# Nanobody edits against a Pseudomonas DUF2591 domain-containing protein

Target, the DUF2591 domain-containing protein from Pseudomonas: MMRYQTVELNDLEGWWLDYVIAGEVCEYGTNVSWRPGGYGADLTISVRKGPWKKFSPSTLWADAGPLIEEFRISLKHFDQGGWEASLESGESFTHHFPLIAAMKVLAMSKDKDGFQIQMYS

Starting nanobody (VHH), numbered sequentially along the chain: QVQLVESGGGLVQAGGSLRLSCAASGFDIKYRLMAWYRQAPGKEREWVAAIEGDGSTTKYADSVKGRFTISRDNAKNTVYLQMNSLKPEDTAVYYCYVYVGSDYWGQGTQVTVSA

Predicted starting complex, target first:
């Protein structure tokens, strides 16, 4: 039985942020799957029935890099170890971790009052 | 125009409490890392606490953990620093900080803790 939880942008943490990026940002034909793991959940995706692979753009540069390039995300380090991620459309977000800033600004650009996360039941 | 205005400083006895406020204008605090710093006479400005733009994550310098709490009120566009169990070593000018395309600092508010 499918259940959904609505989560606001500022409450997207860990795999919830990656899940939202997979569902809201990745191309048509992307399927997402998750299972319980050591840090909440292990998230995988399959693009157009391709092989399933781990997907963690909020923590892994290899996963984030194609998104940063596609959406032309600018990243700027500022004093005290913070990062600003910004889009050409004017949205920006700051965080101590650059990939979290980047994925948050992508989620922010979807202009939603909340994101639905499918819960396994 | 980005502005930060601190308030709530003052003179307090050791063991007392103060709450500092940082009223922000020109940007929305809910999308920004906000921080408090302090500077005692003759010393370098030091980081005290930060609250991430995602709202739920807070970080503290070791010297203030368990005594200070950073928080925010997005509706008032204001960040707070609740300072409890104050010590003379906490005496400093306290500054609010944000990065929005550039570094921005408030003018500071004096906190003085007497023995």
């Amino acid at each position: 039985m499918m259940r959904y939880q609505t989560v606001e942008l500022n409450d997207l943490e860990g795999w919830w942020l990656d899940y939202v990026i997979a569902g809201e940002v990745c191309e048509y034909g992307t399927n997402v799957s998750w299972r319980p793991g050591g840090y909440g959940a292990d998230l995988t995706i399959s693009v157009r029935k391709g092989p399933w692979k781990k997907f963690s753009p909020s923590t892994l540069w290899a996963d984030a890099g194609p998104l940063i390039e596609e959406f032309r995300i600018s990243l700027k380090h500022f004093d005290q170890g913070g990062w600003e991620a910004s889009l050409e459309s004017g949205e920006s977000f700051t965080h101590h971790f650059p990939l979290i800033a980047a994925m948050k600004v992508l989620a922010m650009s979807k202009d939603k009052d909340g994101f639905q996360i499918q819960m396994y039941s | 125009q980005v502005q930060l205005v601190e308030s709530g400083g003052g003179l307090v006895q050791a063991g007392g409490s103060l709450r500092l406020s940082c009223a922000a204008s020109g940007f929305d605090i809910k999308y920004r890392l906000m921080a408090w710093y302090r500077q005692a006479p003759g010393k370098e400005r030091e980081w005290v606490a930060a609250i991430e733009g995602d709202g739920s994550t807070t970080k503290y310098a070791d010297s203030v953990k368990g005594r200070f709490t950073i928080s925010r009120d997005n509706a008032k566009n204001t960040v707070y620093l609740q300072m409890n169990s104050l010590k003379p070593e906490d005496t400093a000018v306290y500054y609010c900080y944000v990065y929005v395309g550039s570094d921005y600092w408030g003018q500071g508010t004096q906190v003085t803790v007497s023995a």

None of these binders was made or assayed; all structures and binding effects are computed predictions.

## 1. Y97N and V100H

In the binder's CDR3, Y97 packs against target F78, while V100 only grazes target E84. What happens when they become asparagine and histidine?

Prediction: Computed binding is about the same, so the starting design remains the running best. N97 trades F78 for packing and a hydrogen bond with target Q80, and H100 brushes target E84 and S92. Binder D54 gains a hydrogen bond to target H95. The new contacts may offset the lost one.

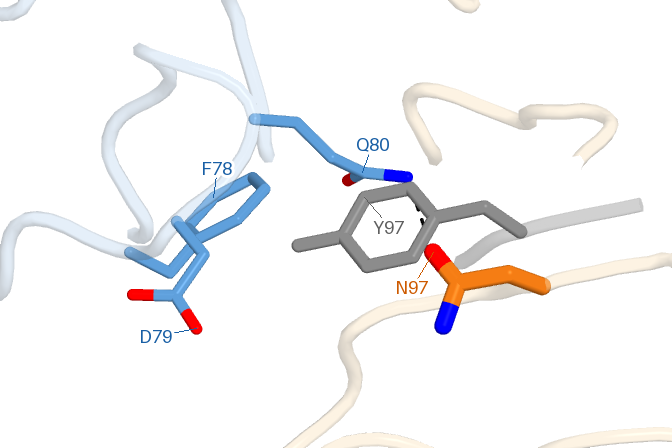
Y97N beside target F78, D79 and Q80, with the old side chain in gray, the new one in orange and target residues in blue. Each close-up shows one of several predicted models, with close polar atoms joined by dashes; a bond that most other predictions lack is treated as absent in the text.

## 2. Y99F

Binder Y99, in CDR3, rests against target K76, F78 and E84. Does removing its hydroxyl matter?

Prediction: Predicted binding is essentially unchanged, and the edit is not kept. F99 packs on the same residues, although binder D54 no longer packs on target N10. The hydroxyl appears dispensable.

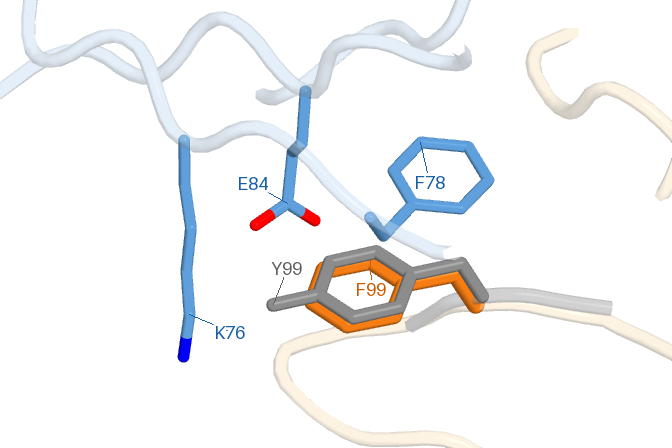
Y99F with target K76, F78 and E84.

## 3. Y99W

How does the larger ring system of tryptophan fare where binder Y99 meets target K76, F78 and E84?

Prediction: The mutant scores far below the running best and is dropped. No reliable bound arrangement emerges, so its contacts are unknown. The indole may be too bulky for a space that accepts a single ring.

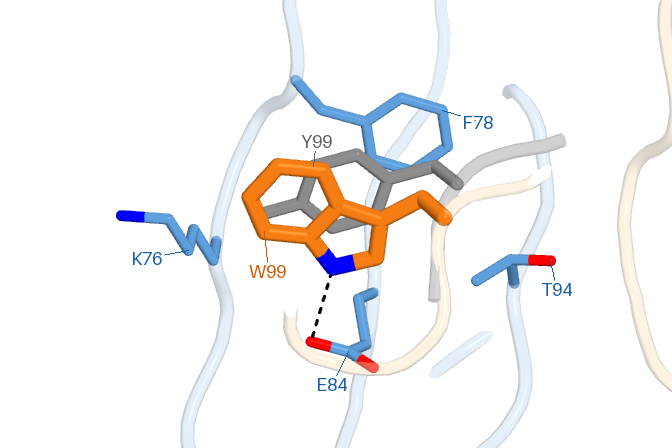
Y99W near target K76, F78, E84 and T94.

## 4. L33M

In CDR1, binder L33 packs on target H96 and hydrogen-bonds through its backbone to target T94. What does a longer, more flexible methionine do?

Prediction: Predicted affinity holds steady, and leucine stays. M33 keeps the backbone bond and packs on target G82, H95 and H96. Another hydrophobic side chain evidently fits, though its wider reach brings no clear benefit.

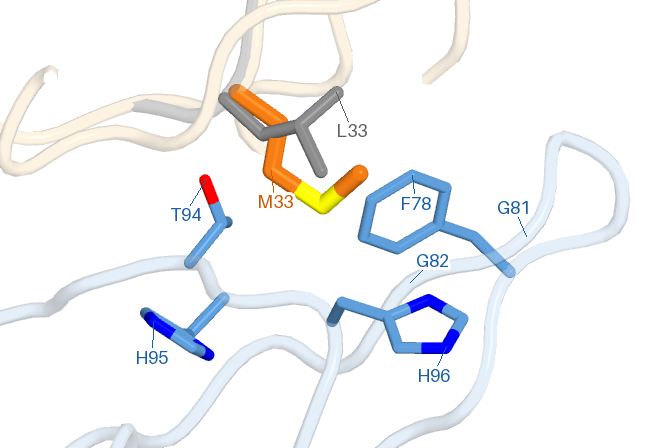
L33M among target G82, T94, H95 and H96.

## 5. G53A

Binder G53, in CDR2, makes a backbone hydrogen bond to target N10. What follows from adding a methyl group?

Prediction: The modelled interface improves, and this mutant becomes the running best. A53 retains the bond and now packs on target F93, while binder W105 gains packing on target Q80. The methyl probably fills a small space beside the F93 ring, and alanine may also steady the loop.

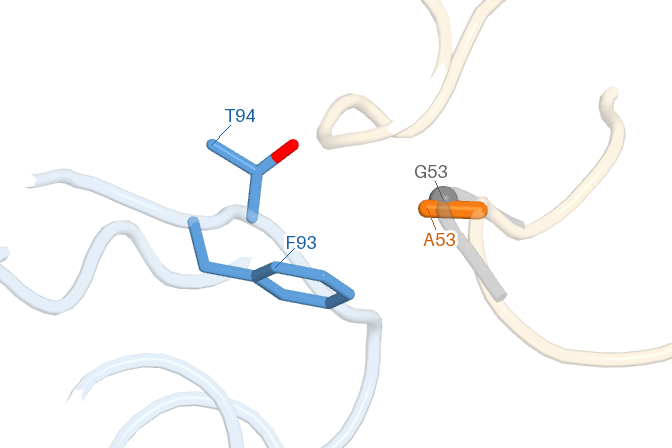
G53A next to target F93 and T94.

## 6. Y31N and Y97V

Binder Y31, in CDR1, packs on target L9, F93 and M108 and shares a backbone-to-backbone hydrogen bond with target T94. Binder Y97 now lies against target F78 and Q80. What if asparagine and valine take their places?

Prediction: Computed binding goes down sharply, and both tyrosines stay. The mutant has no dependable docking position. A small polar residue would cover the hydrophobic patch under Y31 poorly, making that edit a plausible cause, but the two effects cannot be separated.

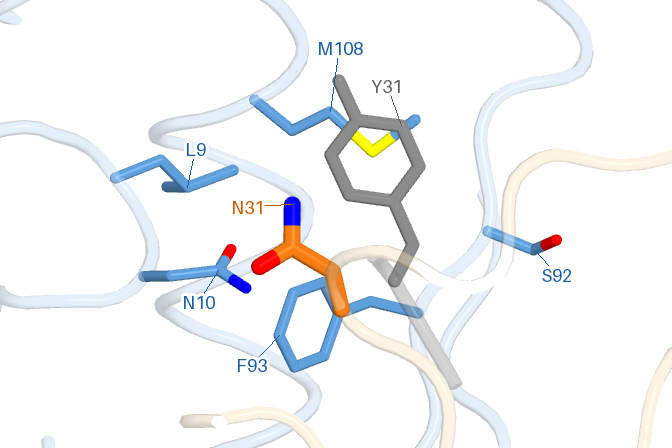
Y31N, overlaid on the earlier design's pose, with target L9, F93 and M108.

## 7. D103Y

Binder D103, in CDR3, makes only glancing contact with target Q80. How does a tyrosine compare?

Prediction: Predicted affinity falls, so the edit is discarded. Y103 packs on target F78 and D79. In the framework, binder Y37 gains a hydrogen bond to D79 and binder W47 packs on Q80, while binder Y97 and W105 lose their Q80 packing. The ring seems to rearrange this edge of the interface, but the contacts alone do not explain the decline.

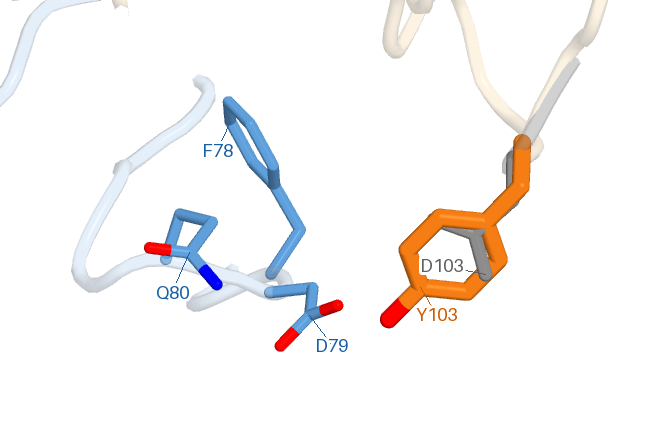
D103Y with target F78, D79 and Q80.

## 8. R32S

In CDR1, binder R32 forms a salt bridge with target E84, and both packs on and hydrogen-bonds to target S92. What is the effect of a serine here?

Prediction: The modelled interface deteriorates, and arginine is retained. S32 merely brushes target T94, and binder W105 loses its packing on target Q80. Serine is uncharged and probably too short to engage this polar stretch of the target's strands.

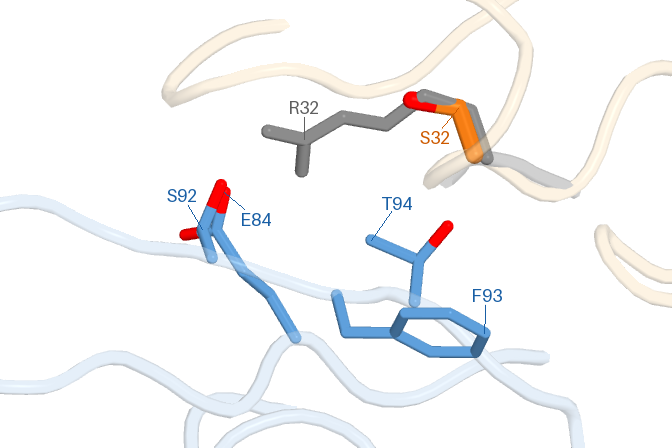
R32S beside target E84, S92 and T94.

## 9. D54S and D103P

Binder D54, in CDR2, packs on target N10 and forms a salt bridge with target K104, while binder D103 lightly touches target Q80. How does the design respond to serine at 54 and proline at 103?

Prediction: Predicted binding is improved, and both edits join G53A in the running best. S54 still packs on N10 but has no salt bridge, and P103 makes no lasting target contact. Binder R32 gains a hydrogen bond to the backbone of target S92, binder A53 loses its bond to N10, and binder W47 takes over the Q80 packing from Y97 and W105.

Removing negative charge may help, since D54 lies close to target E13 in the starting design. Proline may also stiffen CDR3. Neither edit can be credited alone.

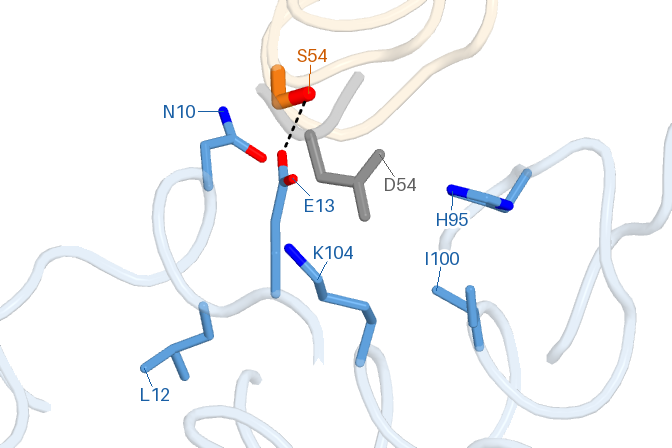
D54S near target N10, E13, H95 and K104.

## 10. Y99T

In the running best, binder Y99 hydrogen-bonds to target K76 as well as packing on target K76, F78 and E84. What happens with a small, branched threonine?

Prediction: The mutant scores about level with the running best, which stays as it is. T99 packs only on F78. Binder L33 and Y97 now pack on target G81, and binder P103 replaces Y97 against F78. Such repacking may compensate for the missing ring.

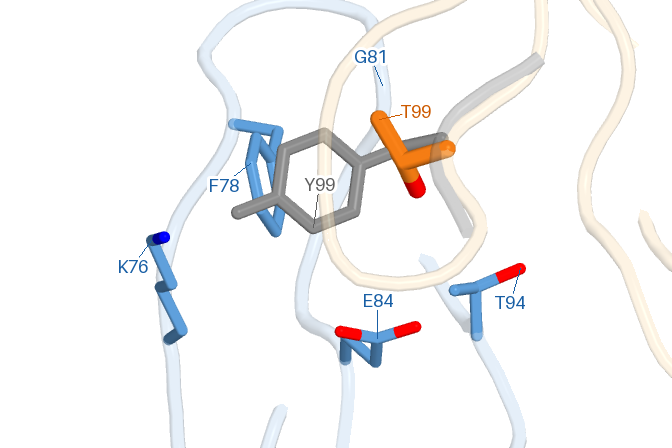
Y99T with target K76, F78, G81 and E84.

## 11. Y99R

Binder Y99 touches both a positive target residue, K76, and a negative one, E84, along with F78. How does arginine fare between them?

Prediction: Predicted affinity falls steeply, and the edit is rejected. R99 packs on K76 and F78 and forms a salt bridge with E84, but it also brings its positive charge close to K76. That repulsion, with the cost of confining a long charged side chain, may outweigh the bridge.

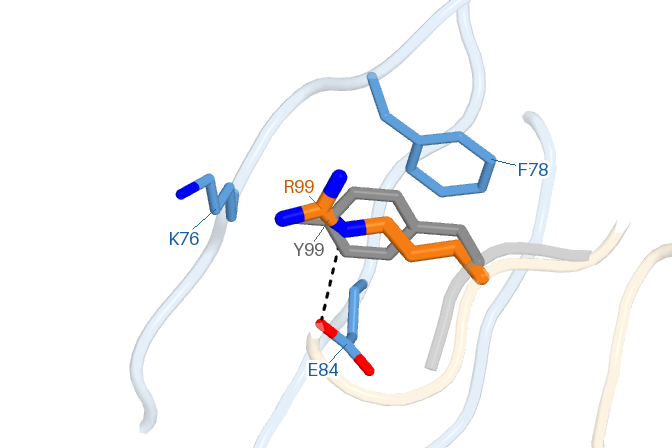
Y99R beside target K76, F78 and E84.

## 12. V100P

Binder V100, in CDR3, has only a faint contact with target E84. Does changing it to proline make a difference?

Prediction: Predicted binding is greatly reduced, so valine stays. No trustworthy complex is obtained. Since histidine is tolerated here in mutant 1, the backbone is the likely issue: proline may distort the loop that positions binder Y99 and G101, whose backbone hydrogen-bonds to E84.

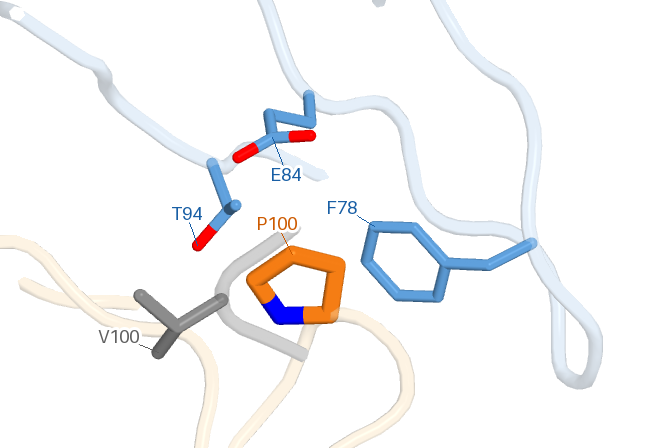
V100P near target F78, E84 and T94.

## 13. R32Y and Y99N

Binder R32 forms a salt bridge with target E84, packs on target S92 and hydrogen-bonds to its side chain and backbone. Binder Y99 hydrogen-bonds to target K76 and packs on K76, F78 and E84. What do tyrosine at 32 and asparagine at 99 produce?

Prediction: This mutant scores far below the running best, and neither edit is kept. Its placement on the target is too uncertain to give contacts. Both edits alter partners of E84, and either or both could be responsible.

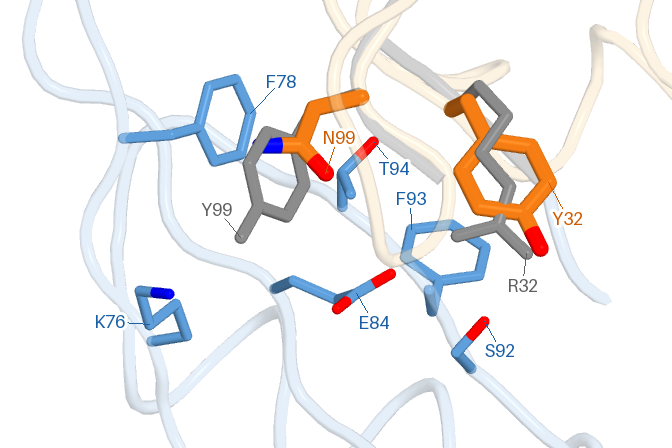
R32Y and Y99N, overlaid on the earlier design's pose, with target K76, F78, E84 and S92.

## 14. L33S

Binder L33 now packs on target T94, H95 and H96, with its backbone bonded to T94. What does a small polar serine do here?

Prediction: The modelled interface deteriorates badly, and the edit is dropped. S33 keeps the backbone bond but none of the packing. Binder K30 gains packing on target N10 and binder A53 regains its bond there, while binder S54 loses its N10 packing and binder R32 its bond to the target S92 backbone. Serine probably leaves a gap that leucine or methionine fills.

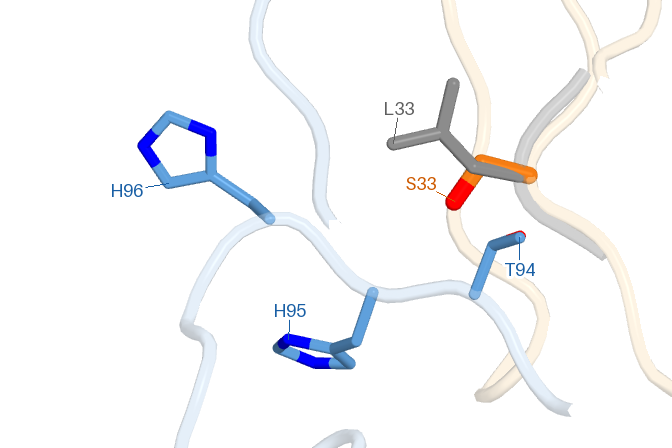
L33S with target T94, H95 and H96.

## 15. S56Y

Binder S56, in CDR2, hydrogen-bonds to target E13. What changes with the much larger tyrosine?

Prediction: Computed binding barely moves, and serine remains. Y56 hydrogen-bonds to target D11 instead and packs on D11 and E13. This acidic edge seems to accept either hydroxyl-bearing side chain.

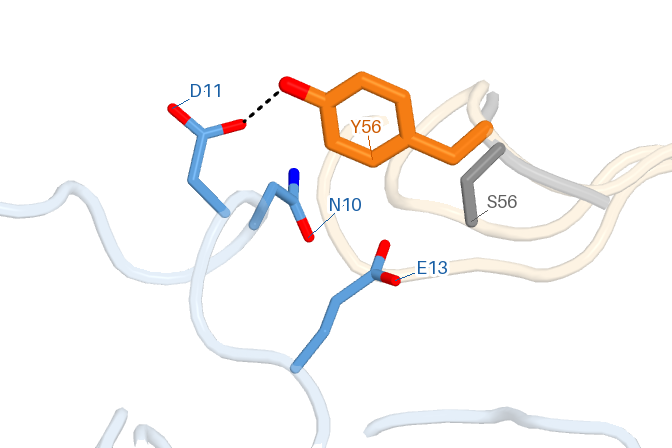
S56Y beside target N10, D11 and E13.

## 16. L33I

Isoleucine matches leucine in size but branches closer to the backbone. How does it compare at binder position 33, against target T94, H95 and H96?

Prediction: Predicted affinity rises, and L33I enters the running best. I33 packs on the same residues and keeps the backbone bond to T94, so the contacts do not explain the gain. Its branching may give a closer fit or favor an extended backbone alongside the target's strand.

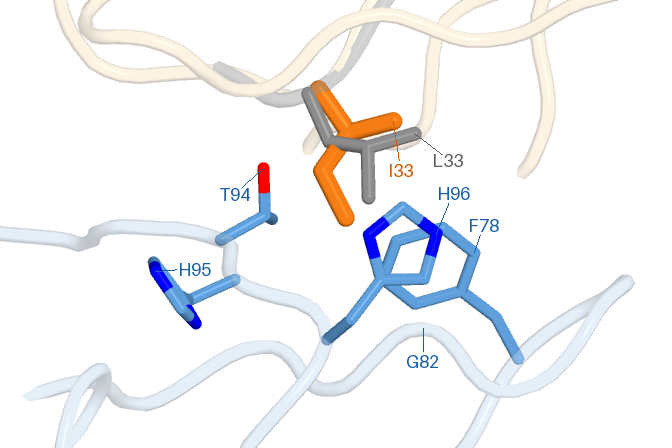
L33I among target F78, T94, H95 and H96.

## 17. R32K

Binder R32 has its salt bridge to target E84, plus packing and a hydrogen bond with target S92. What is the result of using lysine, the other strongly basic residue?

Prediction: Predicted binding is about the same, and arginine stays. K32 loses the salt bridge and the packing but hydrogen-bonds to both the side chain and backbone of S92. Taken with R32S, this suggests that a long, positive side chain reaching S92 matters more than the bridge itself.

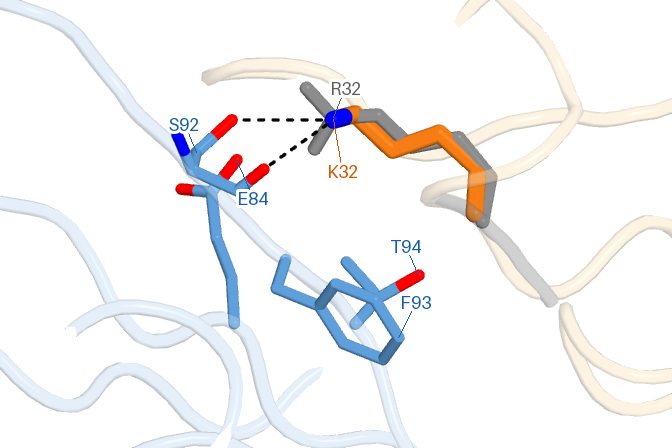
R32K with target E84, S92, F93 and T94.

## 18. Y99Q

Binder Y99 packs on target K76, F78 and E84. How does glutamine, polar but uncharged, fare in its place?

Prediction: Computed binding goes down a long way, and tyrosine is kept. Q99 packs on F78 and E84 but not K76. Binder I33 gains packing on F78, binder Y37 bonds to target D79 and the binder G101 backbone bonds to K76, while binder S54 loses its packing on target N10.

Lost K76 packing is an insufficient explanation, because threonine loses it too. Long, flexible polar side chains may suit this spot less well than a single ring or a compact residue.

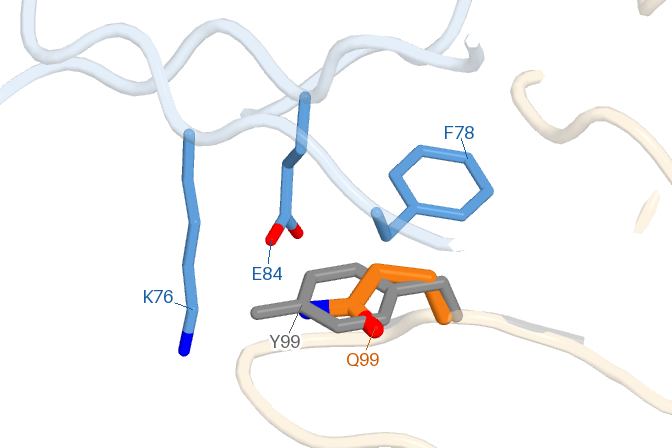
Y99Q near target K76, F78 and E84.

## 19. S102G

Binder S102, in CDR3, has no persistent contact with the target. What does removing its side chain do?

Prediction: The mutant scores on a par with the running best and is not adopted. G102 makes no lasting contact either, and any added flexibility appears to matter little.

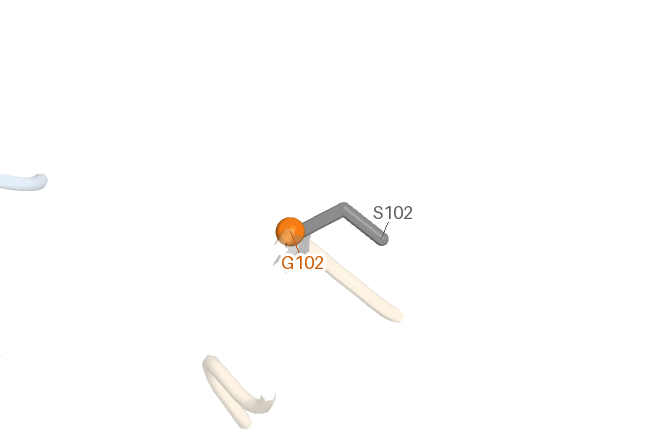
S102G, with no target residue near enough to be drawn.

## The best design and what the target wants

The best design is mutant 16, carrying L33I, G53A, D54S and D103P. It scores far above the start, and its predicted interface is modelled with confidence.

Final sequence: QVQLVESGGGLVQAGGSLRLSCAASGFDIKYRIMAWYRQAPGKEREWVAAIEASGSTTKYADSVKGRFTISRDNAKNTVYLQMNSLKPEDTAVYYCYVYVGSPYWGQGTQVTVSA

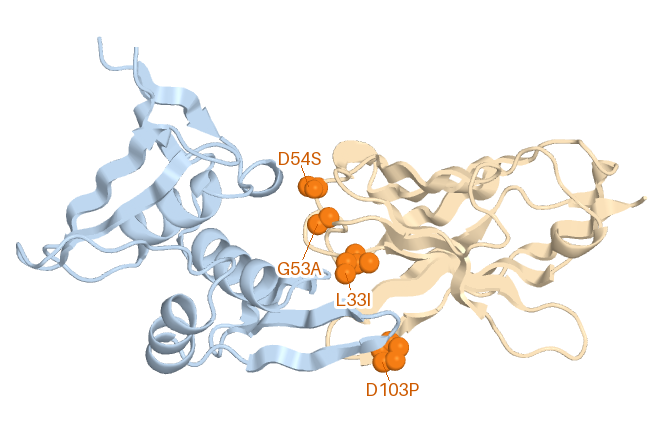
The whole final complex, with the target in pale blue, the binder in pale orange and side chains that differ from the start as orange spheres.

The predictions favor a CDR1 anchored to target T94 through the backbones of binder residues 31 and 33. Position 33 needs a sizeable hydrophobic side chain against target T94, H95 and H96, with isoleucine the best tried. Position 32 prefers arginine or lysine reaching target S92. Binder Y31 covers target L9, F93 and M108 and looks worth preserving, though it is never edited alone.

In CDR2, the predictions favor alanine at 53 against target F93. Serine at 54 is favored together with proline at 103, and position 56 accepts serine or tyrosine near target E13. Binder E52 and K59 contact target H96, but their importance is untested.

In CDR3, binder Y97 and Y99 pack on target F78, and the G101 backbone bonds to target E84. Position 99 accepts tyrosine, phenylalanine or threonine. The predictions argue against tryptophan, arginine or glutamine there, and against serine at 32 or 33, proline at 100 and tyrosine at 103. A new contact, even a salt bridge, does not by itself raise predicted affinity.